Side-chain swaps in a minibinder against a bacterial nicotinate-nucleotide pyrophosphorylase

The starting design is a 65-residue minibinder, two helices separated by loops and short strands, set against a probable bacterial nicotinate-nucleotide pyrophosphorylase (carboxylating). All structures and binding outcomes here are computed predictions, not measurements.

Target sequence: MRELADKEILEIIRRALDEDIGAGDITTEALFPKPKIIQAVIIAGGEGVLSGISVAMAAFVMRDSKIKFMPLVADGEWVEPEKQIAYIEGDPNAILTAERTALNFLSHLSGIATLTEQFVEAVKPHKVKIMDTRKTAPGLRILEKYAVGVGGGANHRLGLHDQILIKDNHLAALGYDWEAVARAIEASRGKKIKVEVEVQDIDQFKHVIGLNPDIIMLDNMSLKEIKAAVALRRDEGHYGLQLEASGGINLKNVKRTAATGVDMISVGALTHSAKAIDFSLEIVR

Starting binder: MTEKELIVSQRNFFLDTVYSAFKRSKRNGYDDFDFLDYTIKDEDDFREFAKKVKENTKKLLKEYE

Backbone model:
């Protein structure tokens, strides 16, 4: 069971601080050898959905517990250029030293939330979920999946331990032994674990639909093939089966994909290709 | 802010954000909201999710005395 407040999230932030600071911020230490209190504000440099304000706060507070951090905008809110995001007060040896790390998290996570929001809006009025994938930056997955949720998306399985997804490489290694696949699906039902099977064409779909998985992922299939899969589900009465479209999805084609009648669309780009939203920290007094 | 106060603050931000995202999901007409390794279908599911988050926070706070 995972959450942003758990020990792993704090370790992610600590590692990022250690990467940037190393043995010390020699510039700030040289310029501010005596205790001092300054005031700063974080300002948006672009527009989008804010994500990561609590992560940014943690980066500052972890440098100096005396830091006062006052959020002015909540995660999930829309920001525009020049919007004031947070007010910070404290020693420059904490504020300036943690600045880049805090802003990096905010920029990265807000970029993911913003791109996710664009996909969610693009598929309206269709009732299809925009899903993330495991194509995440190494070590940042839980934060990136959080940002997808902030942007209005839904999370696919957290990792290999979470749900069964039988992929093409698994099928190839089995020699496409559909009886072995059927046995694995039945064994998983005894454990109350959802099973998803990935197919790459309509012929594989026809084999797999009869095995009664919970979800079939339609991987890199054409719109024509996706529509055929949806029609086959309806015509054969598989009303509990969920269909997920995956592969090659972008903002130009996502609405047409949503219109096919699939229940979910997974988009790797949400977490591997989102543009960061720019933020700056400005000294006030 | 002490480290204990930071942990509690982080939990509160997290729960507020997840609740807002869940409510947005319902307004958009979805039957459930898949978040991390949870599926939140209704207010009762959110309440159970929040209970487990608070339990994990209590465990973490014990490591800081």
């Amino acid at each position: 069971m995972r959450e942003l407040a758990d020990k792993e999230i704090l370790e992610i932030i600590r590692r990022a601080l250690d990467e940037d600071i190393g043995a010390g911020d020699i510039t700030t230490e040289a310029l501010f050898p005596k205790p001092k209190i300054i005031q700063a504000v974080i300002i948006a440099g672009g527009e989008g959905v804010l994500s990561g304000i609590s992560v940014a706060m943690a980066a500052f507070v972890m440098r100096d517990s005396k830091i006062k951090f006052m959020p002015l905008v909540a995660d999930g809110e829309w920001v525009e250029p020049e919007k004031q995001i947070a007010y910070i007060e404290g020693d420059p040896n904490a504020i300036l030293t943690a600045e880049r790390t805090a802003l990096n998290f905010l920029s990265h996570l807000s970029g993911i939330a913003t791109l996710t929001e664009q996909f969610v809006e693009a598929v309206k009025p269709h009732k299809v979920k925009i899903m993330d994938t495991r194509k995440t930056a190494p070590g940042l997955r839980i934060l990136e999946k959080y940002a997808v949720g902030v942007g209005g998306g839904a999370n696919h399985r957290l990792g290999l331990h979470d749900q069964i997804l039988i992929k093409d490489n698994h099928l190839a290694a089995l020699g496409y032994d559909w009886e072995a696949v059927a046995r694995a699906i039945e064994a998983s039902r005894g454990k109350k674990i959802k099973v998803e099977v990935e197919v790459q064409d309509i012929d594989q779909f026809k084999h797999v639909i009869g095995l009664n998985p919970d979800i079939i992922m339609l991987d890199n299939m054409s719109l024509k093939e996706i529509k055929a899969a949806v029609a086959l589900r309806r015509d054969e009465g598989h009303y509990g089966l969920q269909l997920e479209a995956s592969g090659g999805i972008n903002l130009k084609n996502v609405k047409r994909t949503a219109a096919t009648g699939v229940d979910m669309i997974s988009v790797g780009a949400l977490t591997h290709s989102a543009k960061a939203i720019d933020f700056s920290l400005e000294i006030v007094r | 802010m002490t480290e204990k106060e930071l942990i509690v603050s982080q939990r509160n931000f997290f729960l507020d954000t997840v609740y807002s995202a869940f409510k947005r999901s319902k307004r958009n007409g979805y039957d459930d909201f898949d978040f991390l390794d949870y599926t939140i279908k209704d207010e009762d599911d959110f309440r159970e999710f929040a209970k487990k988050v608070k339990e994990n926070t209590k465990k973490l706070l014990k490591e800081y005395e």

The binder's first helix lays L6, Q10 and F13 along the target helix bearing S54, M57, A58 and V61. Binder F14, T17 and F35 gather around target Y146. Binder R24 pairs with target E117 and E121, while binder Y30, D32 and D34 meet target K129. The second helix rests against the target's N-terminal segment. Each step makes its swaps on the running best, initially this design.

Step 1. For the Y30→D/V53→Y variant, predicted binding deteriorates sharply. In the binder's loop, Y30 lies against target K127, V128 and K129 and hydrogen-bonds to the V128 backbone, whereas aspartate keeps only the K129 contact. In the second helix, position 53 trades target E3 for contact and a hydrogen bond with target D6. Losing the loop's aromatic ring may outweigh that new bond.

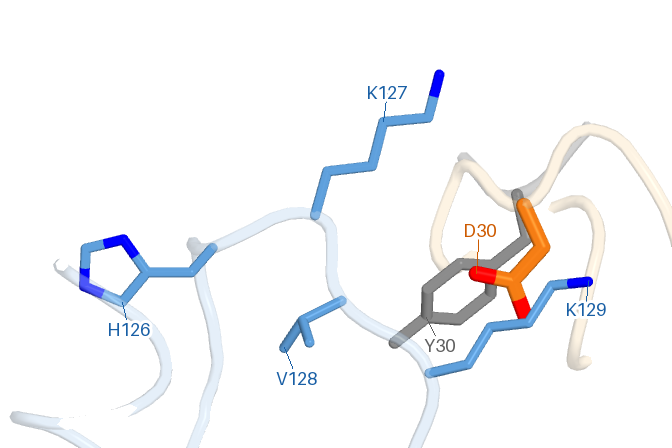
Y30→D beside target K127, V128 and K129, with the old side chain gray, the new one orange and target residues blue. Here and below, any dashes link polar atoms that lie close in one sampled model; the description keeps to bonds found in a majority of the models.

Step 2. For D32→L/F33→N, the model expects binding to fall steeply. Binder D32 forms a salt bridge and a backbone hydrogen bond with target K129, while F33, on the first strand, only grazes target G149 and G153. Leucine cannot supply the charge pair, but the variant has no reliable placement, so the cause stays uncertain.

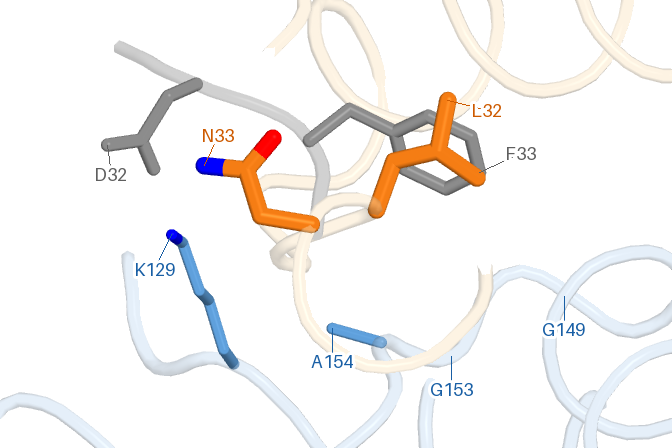
D32→L/F33→N overlaid on the earlier design's pose, near target K129, G149 and G153.

Step 3. If L6→V/D37→T is introduced, binding is predicted to weaken greatly. The shorter valine keeps target V61 but no longer reaches A58. Loop position 37, previously at the fringe of the interface, now meets target L158, and binder Y30 loses target K127. Thinner nonpolar packing under the first helix may contribute.

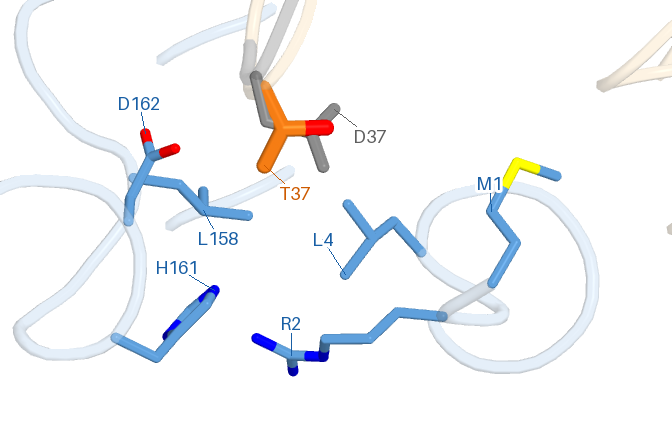
D37→T among target M1, R2, L158 and D162.

Step 4. If F35→L/K52→M is made, the binder is expected to bind worse. On the first strand, F35 rests on target Y146 and G149, which leucine only brushes. Either residue at 52, in the second helix, touches target M1. Despite gains elsewhere, binder D34 loses its backbone bond to target N155 and binder L36 leaves target I142, suggesting that the ring helps seat this strand.

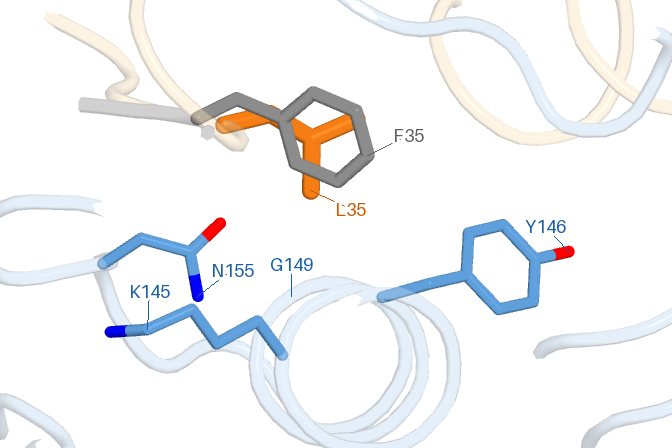
F35→L beside target K145, Y146, G149 and N155.

Step 5. For the L6→K/Y30→L variant, modelled binding deteriorates severely. Lysine brings a charge to where leucine meets the nonpolar target A58 and V61, and position 30 gives up the ring that lies along target K127 to K129. Either change could hurt, but the model cannot place the variant dependably enough to show new contacts.

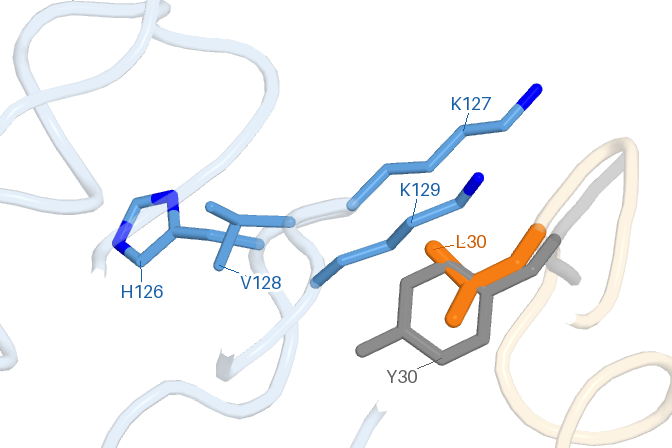
Y30→L beside target H126, K127, V128 and K129.

Step 6. For T17→W/G29→Q, the model expects a large fall in binding. Binder T17 sits against target Y146, and loop residue G29 skims target K127. No trustworthy arrangement emerges for the variant. Tryptophan might crowd the helix face, or the loop might need glycine's backbone freedom, but both are conjectures.

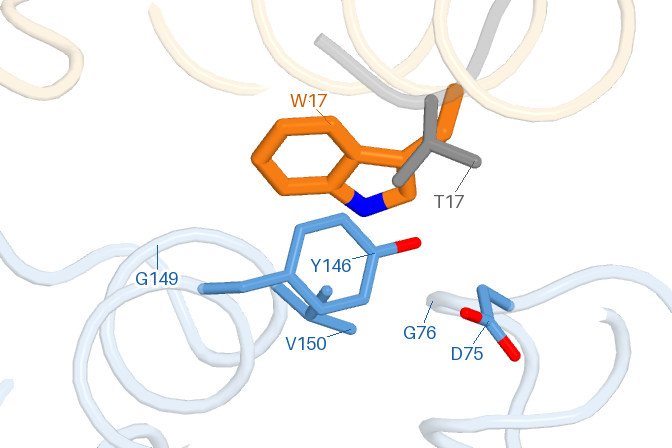
T17→W near target D75, Y146 and V150.

Step 7. With Y38→L/V53→Y introduced, binding is predicted to weaken. On the second strand, Y38 touches target M1, while leucine finds no lasting partner. Position 53 shifts from target E3 to R2. Binder R11 gains a salt bridge to target D6, but contacts with target L4, K7 and K127 lapse, which suggests a poorer fit, mainly along the target's N-terminal segment.

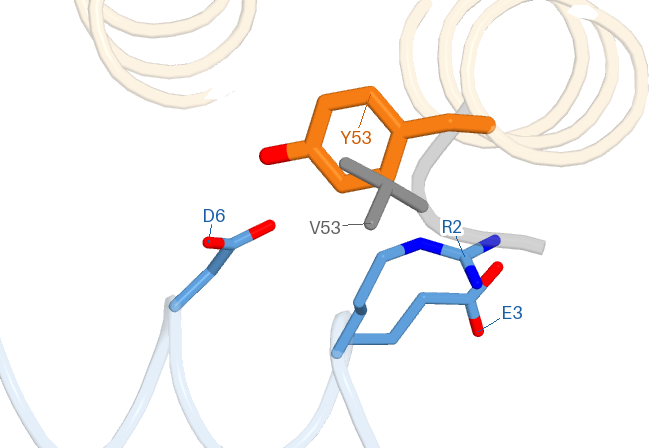
V53→Y near target R2, E3 and D6.

Step 8. If Q10→M/D37→G is made, the binder is predicted to bind far better. Binder Q10 touches target A5 and S54 and hydrogen-bonds to the S54 backbone. Methionine instead settles against target L10 and A58, a nonpolar patch that plausibly suits its flexible, hydrophobic chain. Position 37 stays marginal, though glycine removes a charge and may relax the loop. The two effects cannot be separated, and both swaps enter the new running best.

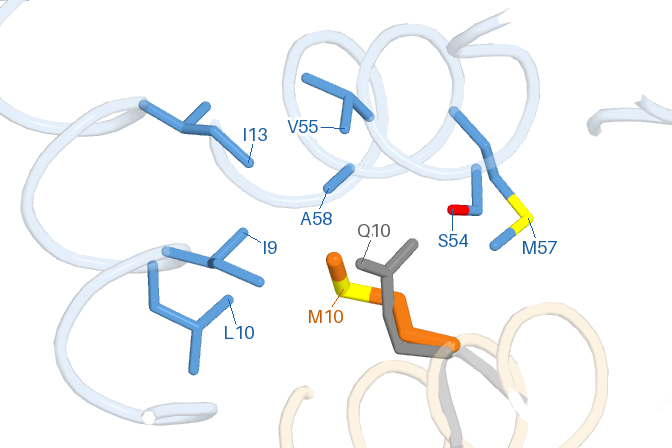
Q10→M among target L10, S54, M57 and A58.

Step 9. For the S9→Q/D32→E variant, predicted binding improves. On the first helix, glutamine lies against target M57, which serine hardly reaches. Glutamate preserves the salt bridge to target K129 with a longer arm. Binder M10 and F14 pick up target A5 and E3, respectively, and binder L36 gains a backbone bond to target R2. Extra reach at either position may help the binder settle, and this variant becomes the running best.

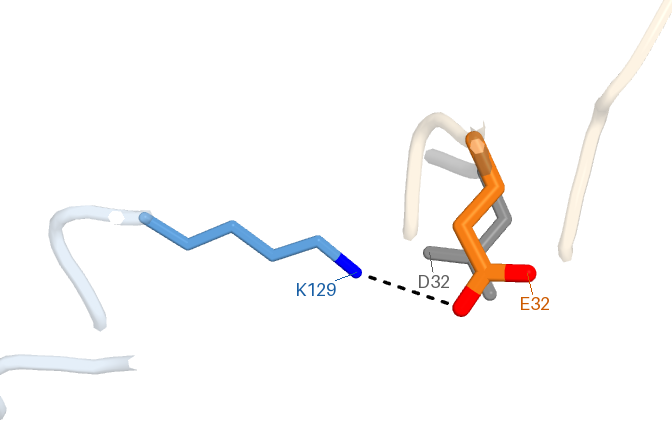
D32→E beside target K129.

Step 10. For S20→K/L36→M, the model expects binding to fall. Loop residue L36 nestles against target R2, K145 and Y146. Methionine keeps Y146 and the backbone bond to target N155 and adds I142, but gives up K145 and R2, including the R2 backbone bond. Those losses may matter more than position 20, on the first helix, where serine has no stable partner and lysine merely grazes target A74.

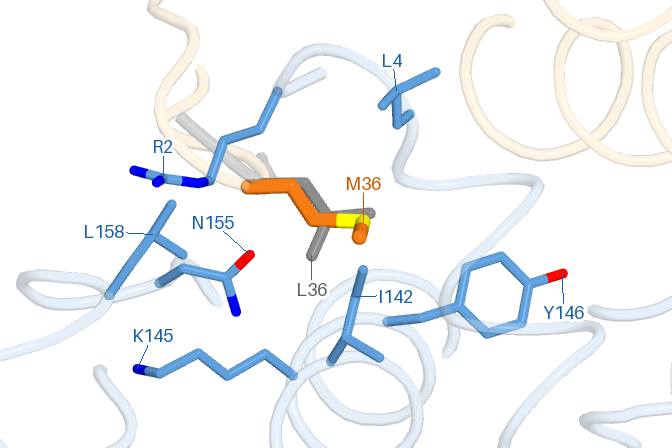
L36→M among target R2, I142, K145 and Y146.

Step 11. If A21→M/L36→M is introduced, binding is expected to weaken. Binder A21, on the first helix, scarcely meets target G149, whereas methionine spreads over target Y146, G149 and V150. Binder M36 touches target R2 this time but again lacks the backbone bond to it, and binder G29 loses its bond to target K127. Suspicion falls on the swap shared with step 10.

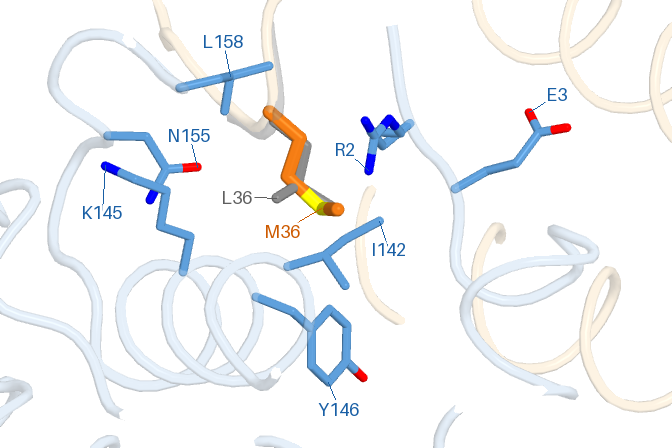
L36→M with target R2, E3, I142, Y146 and N155.

Step 12. With N28→I/G37→M made, the binder is predicted to bind far worse. At the end of the first helix, N28 hydrogen-bonds to target K124, which an isoleucine side chain cannot do. Methionine adds bulk where G37 only skims target M1 and L158. The variant's placement is too uncertain to support either explanation.

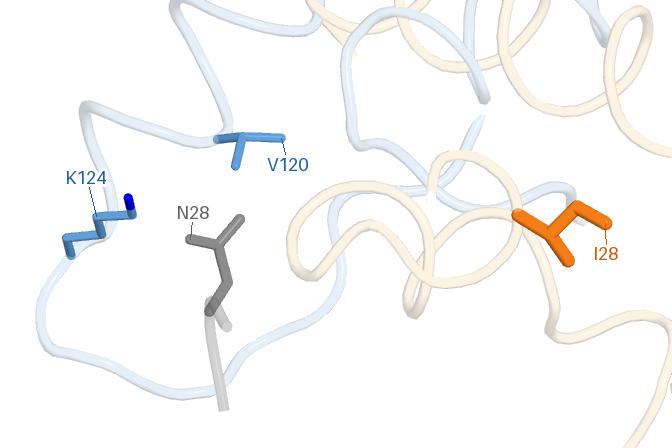
N28→I overlaid on the earlier design's pose, beside target V120 and K124.

Step 13. For the F14→N/G37→F variant, computed binding deteriorates sharply. Binder F14 spans target E3, L4 and Y146, while the small, polar asparagine makes only glancing contact with target S54 and Y146. The new ring at 37 finds target R2, I142 and L158. Those gains may fail to replace the ring at 14, or bulk at 37 may itself strain the loop.

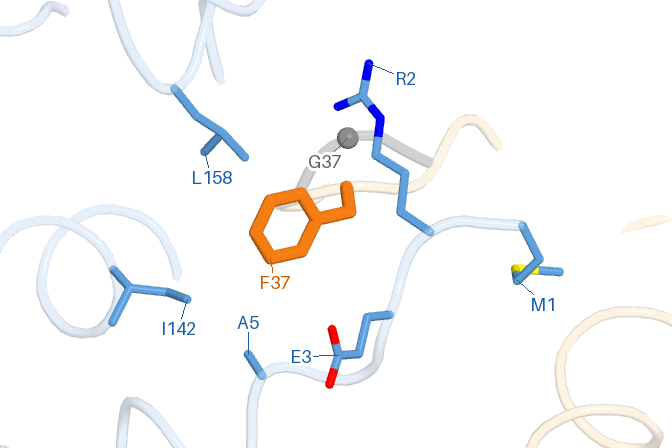
G37→F among target R2, I142 and L158.

Step 14. For F35→W/L36→W, the model expects binding to fall. Binder W35 keeps target Y146 and G149, adds V150 and hydrogen-bonds to the target backbone. Binder W36 extends to target E3, L4, I9 and I142. However, the backbone pairings of binder 36 with target R2 and binder D34 with target N155 disappear. The larger rings seem to gain contact at the expense of backbone fit.

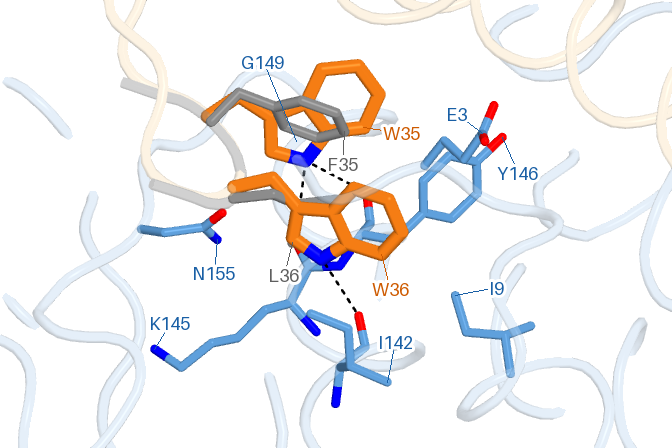
F35→W/L36→W among target I142, K145, Y146, G149 and N155.

Step 15. If S20→K/A21→M is introduced, predicted binding stays about the same, and the running best is kept. Binder K20 finds no regular partner, and M21 again covers target Y146, G149 and V150. Elsewhere, polar gains and losses appear to balance. Since this pair is tolerated, L36→M is the likeliest source of the declines in steps 10 and 11.

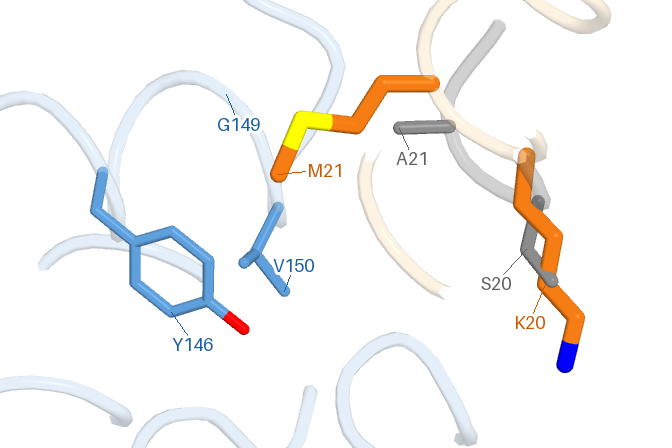
S20→K/A21→M near target Y146, G149 and V150.

Step 16. If F14→N/L36→R is made, the binder is expected to bind much worse. Asparagine hydrogen-bonds to target S54 but gives up the ring's contacts with target E3, L4 and Y146. Arginine touches target I142 and keeps the N155 bond, yet leaves R2, K145 and Y146. Withdrawing hydrophobic cover from target Y146 at both positions is a plausible cause.

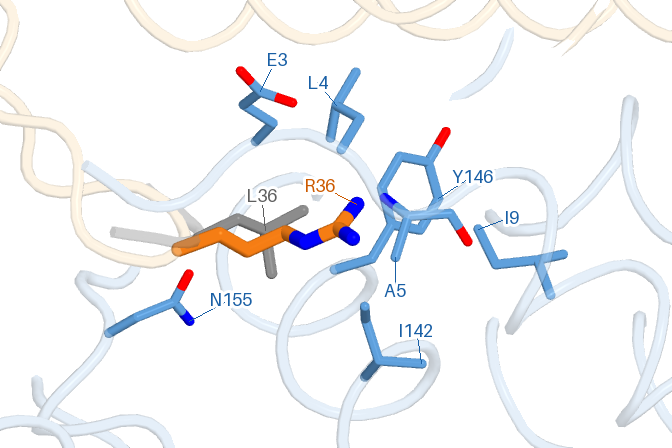
L36→R among target L4, I142, Y146 and N155.

Step 17. For the G29→L/Y38→F variant, predicted binding deteriorates. Leucine loses the backbone hydrogen bond that G29 makes to target K127, and neighbouring binder Y30 leaves K127 while gaining bonds to target I130 and G152. Position 38 moves from target M1 to R2 and L4. A reshaped loop could explain the decline, though the missing hydroxyl at 38 may also count.

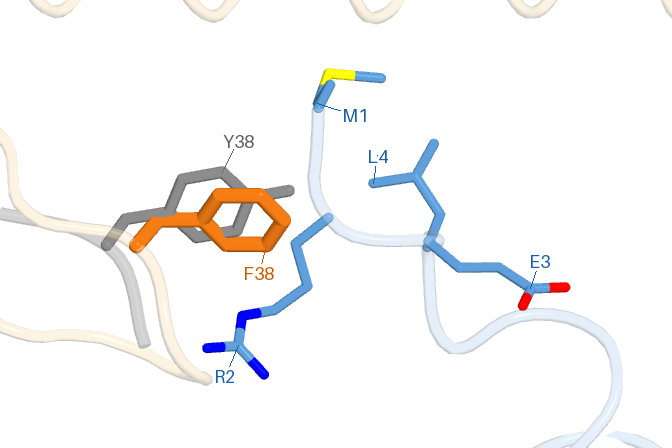
Y38→F beside target M1, R2, E3 and L4.

The best design overall comes from step 9 and carries S9→Q/Q10→M/D32→E/D37→G. It is predicted to bind far better than the start, and its interface is modelled with confidence.

Final binder: MTEKELIVQMRNFFLDTVYSAFKRSKRNGYDEFDFLGYTIKDEDDFREFAKKVKENTKKLLKEYE

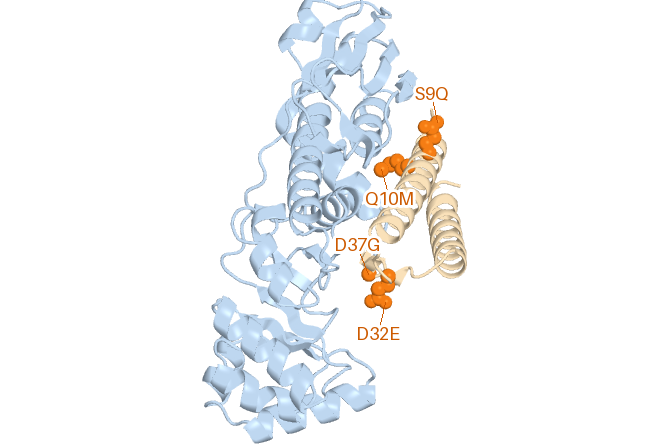
The final complex, with the target pale blue, the binder pale orange and side chains that differ from the start as orange spheres.

The predictions favor a first helix that presents nonpolar side chains, binder L6, M10 and F13, to the patch around target L10, M57, A58 and V61, with binder Q9 also reaching M57. Around target Y146 they favor phenylalanine at binder 14 and 35, a compact T17, and leucine at 36, whose backbone bonds to target R2 and N155, followed by glycine at 37. Along the target's basic stretch from K124 to K129, they favor a hydrogen-bonding N28, glycine at 29, tyrosine at 30 and acidic residues at 32 and 34 on the binder.

Because the swaps come in pairs, these single-position preferences are inferences. The predictions argue against shrinking the hydrophobic anchors or making them polar, removing the charge at binder 32, and putting bulky residues at 17, 29 or 37. Extra contact alone brings no assured gain: methionine at 21 shows no modelled benefit, and paired tryptophans at 35 and 36 fare worse than the smaller residues that preserve the backbone pairings.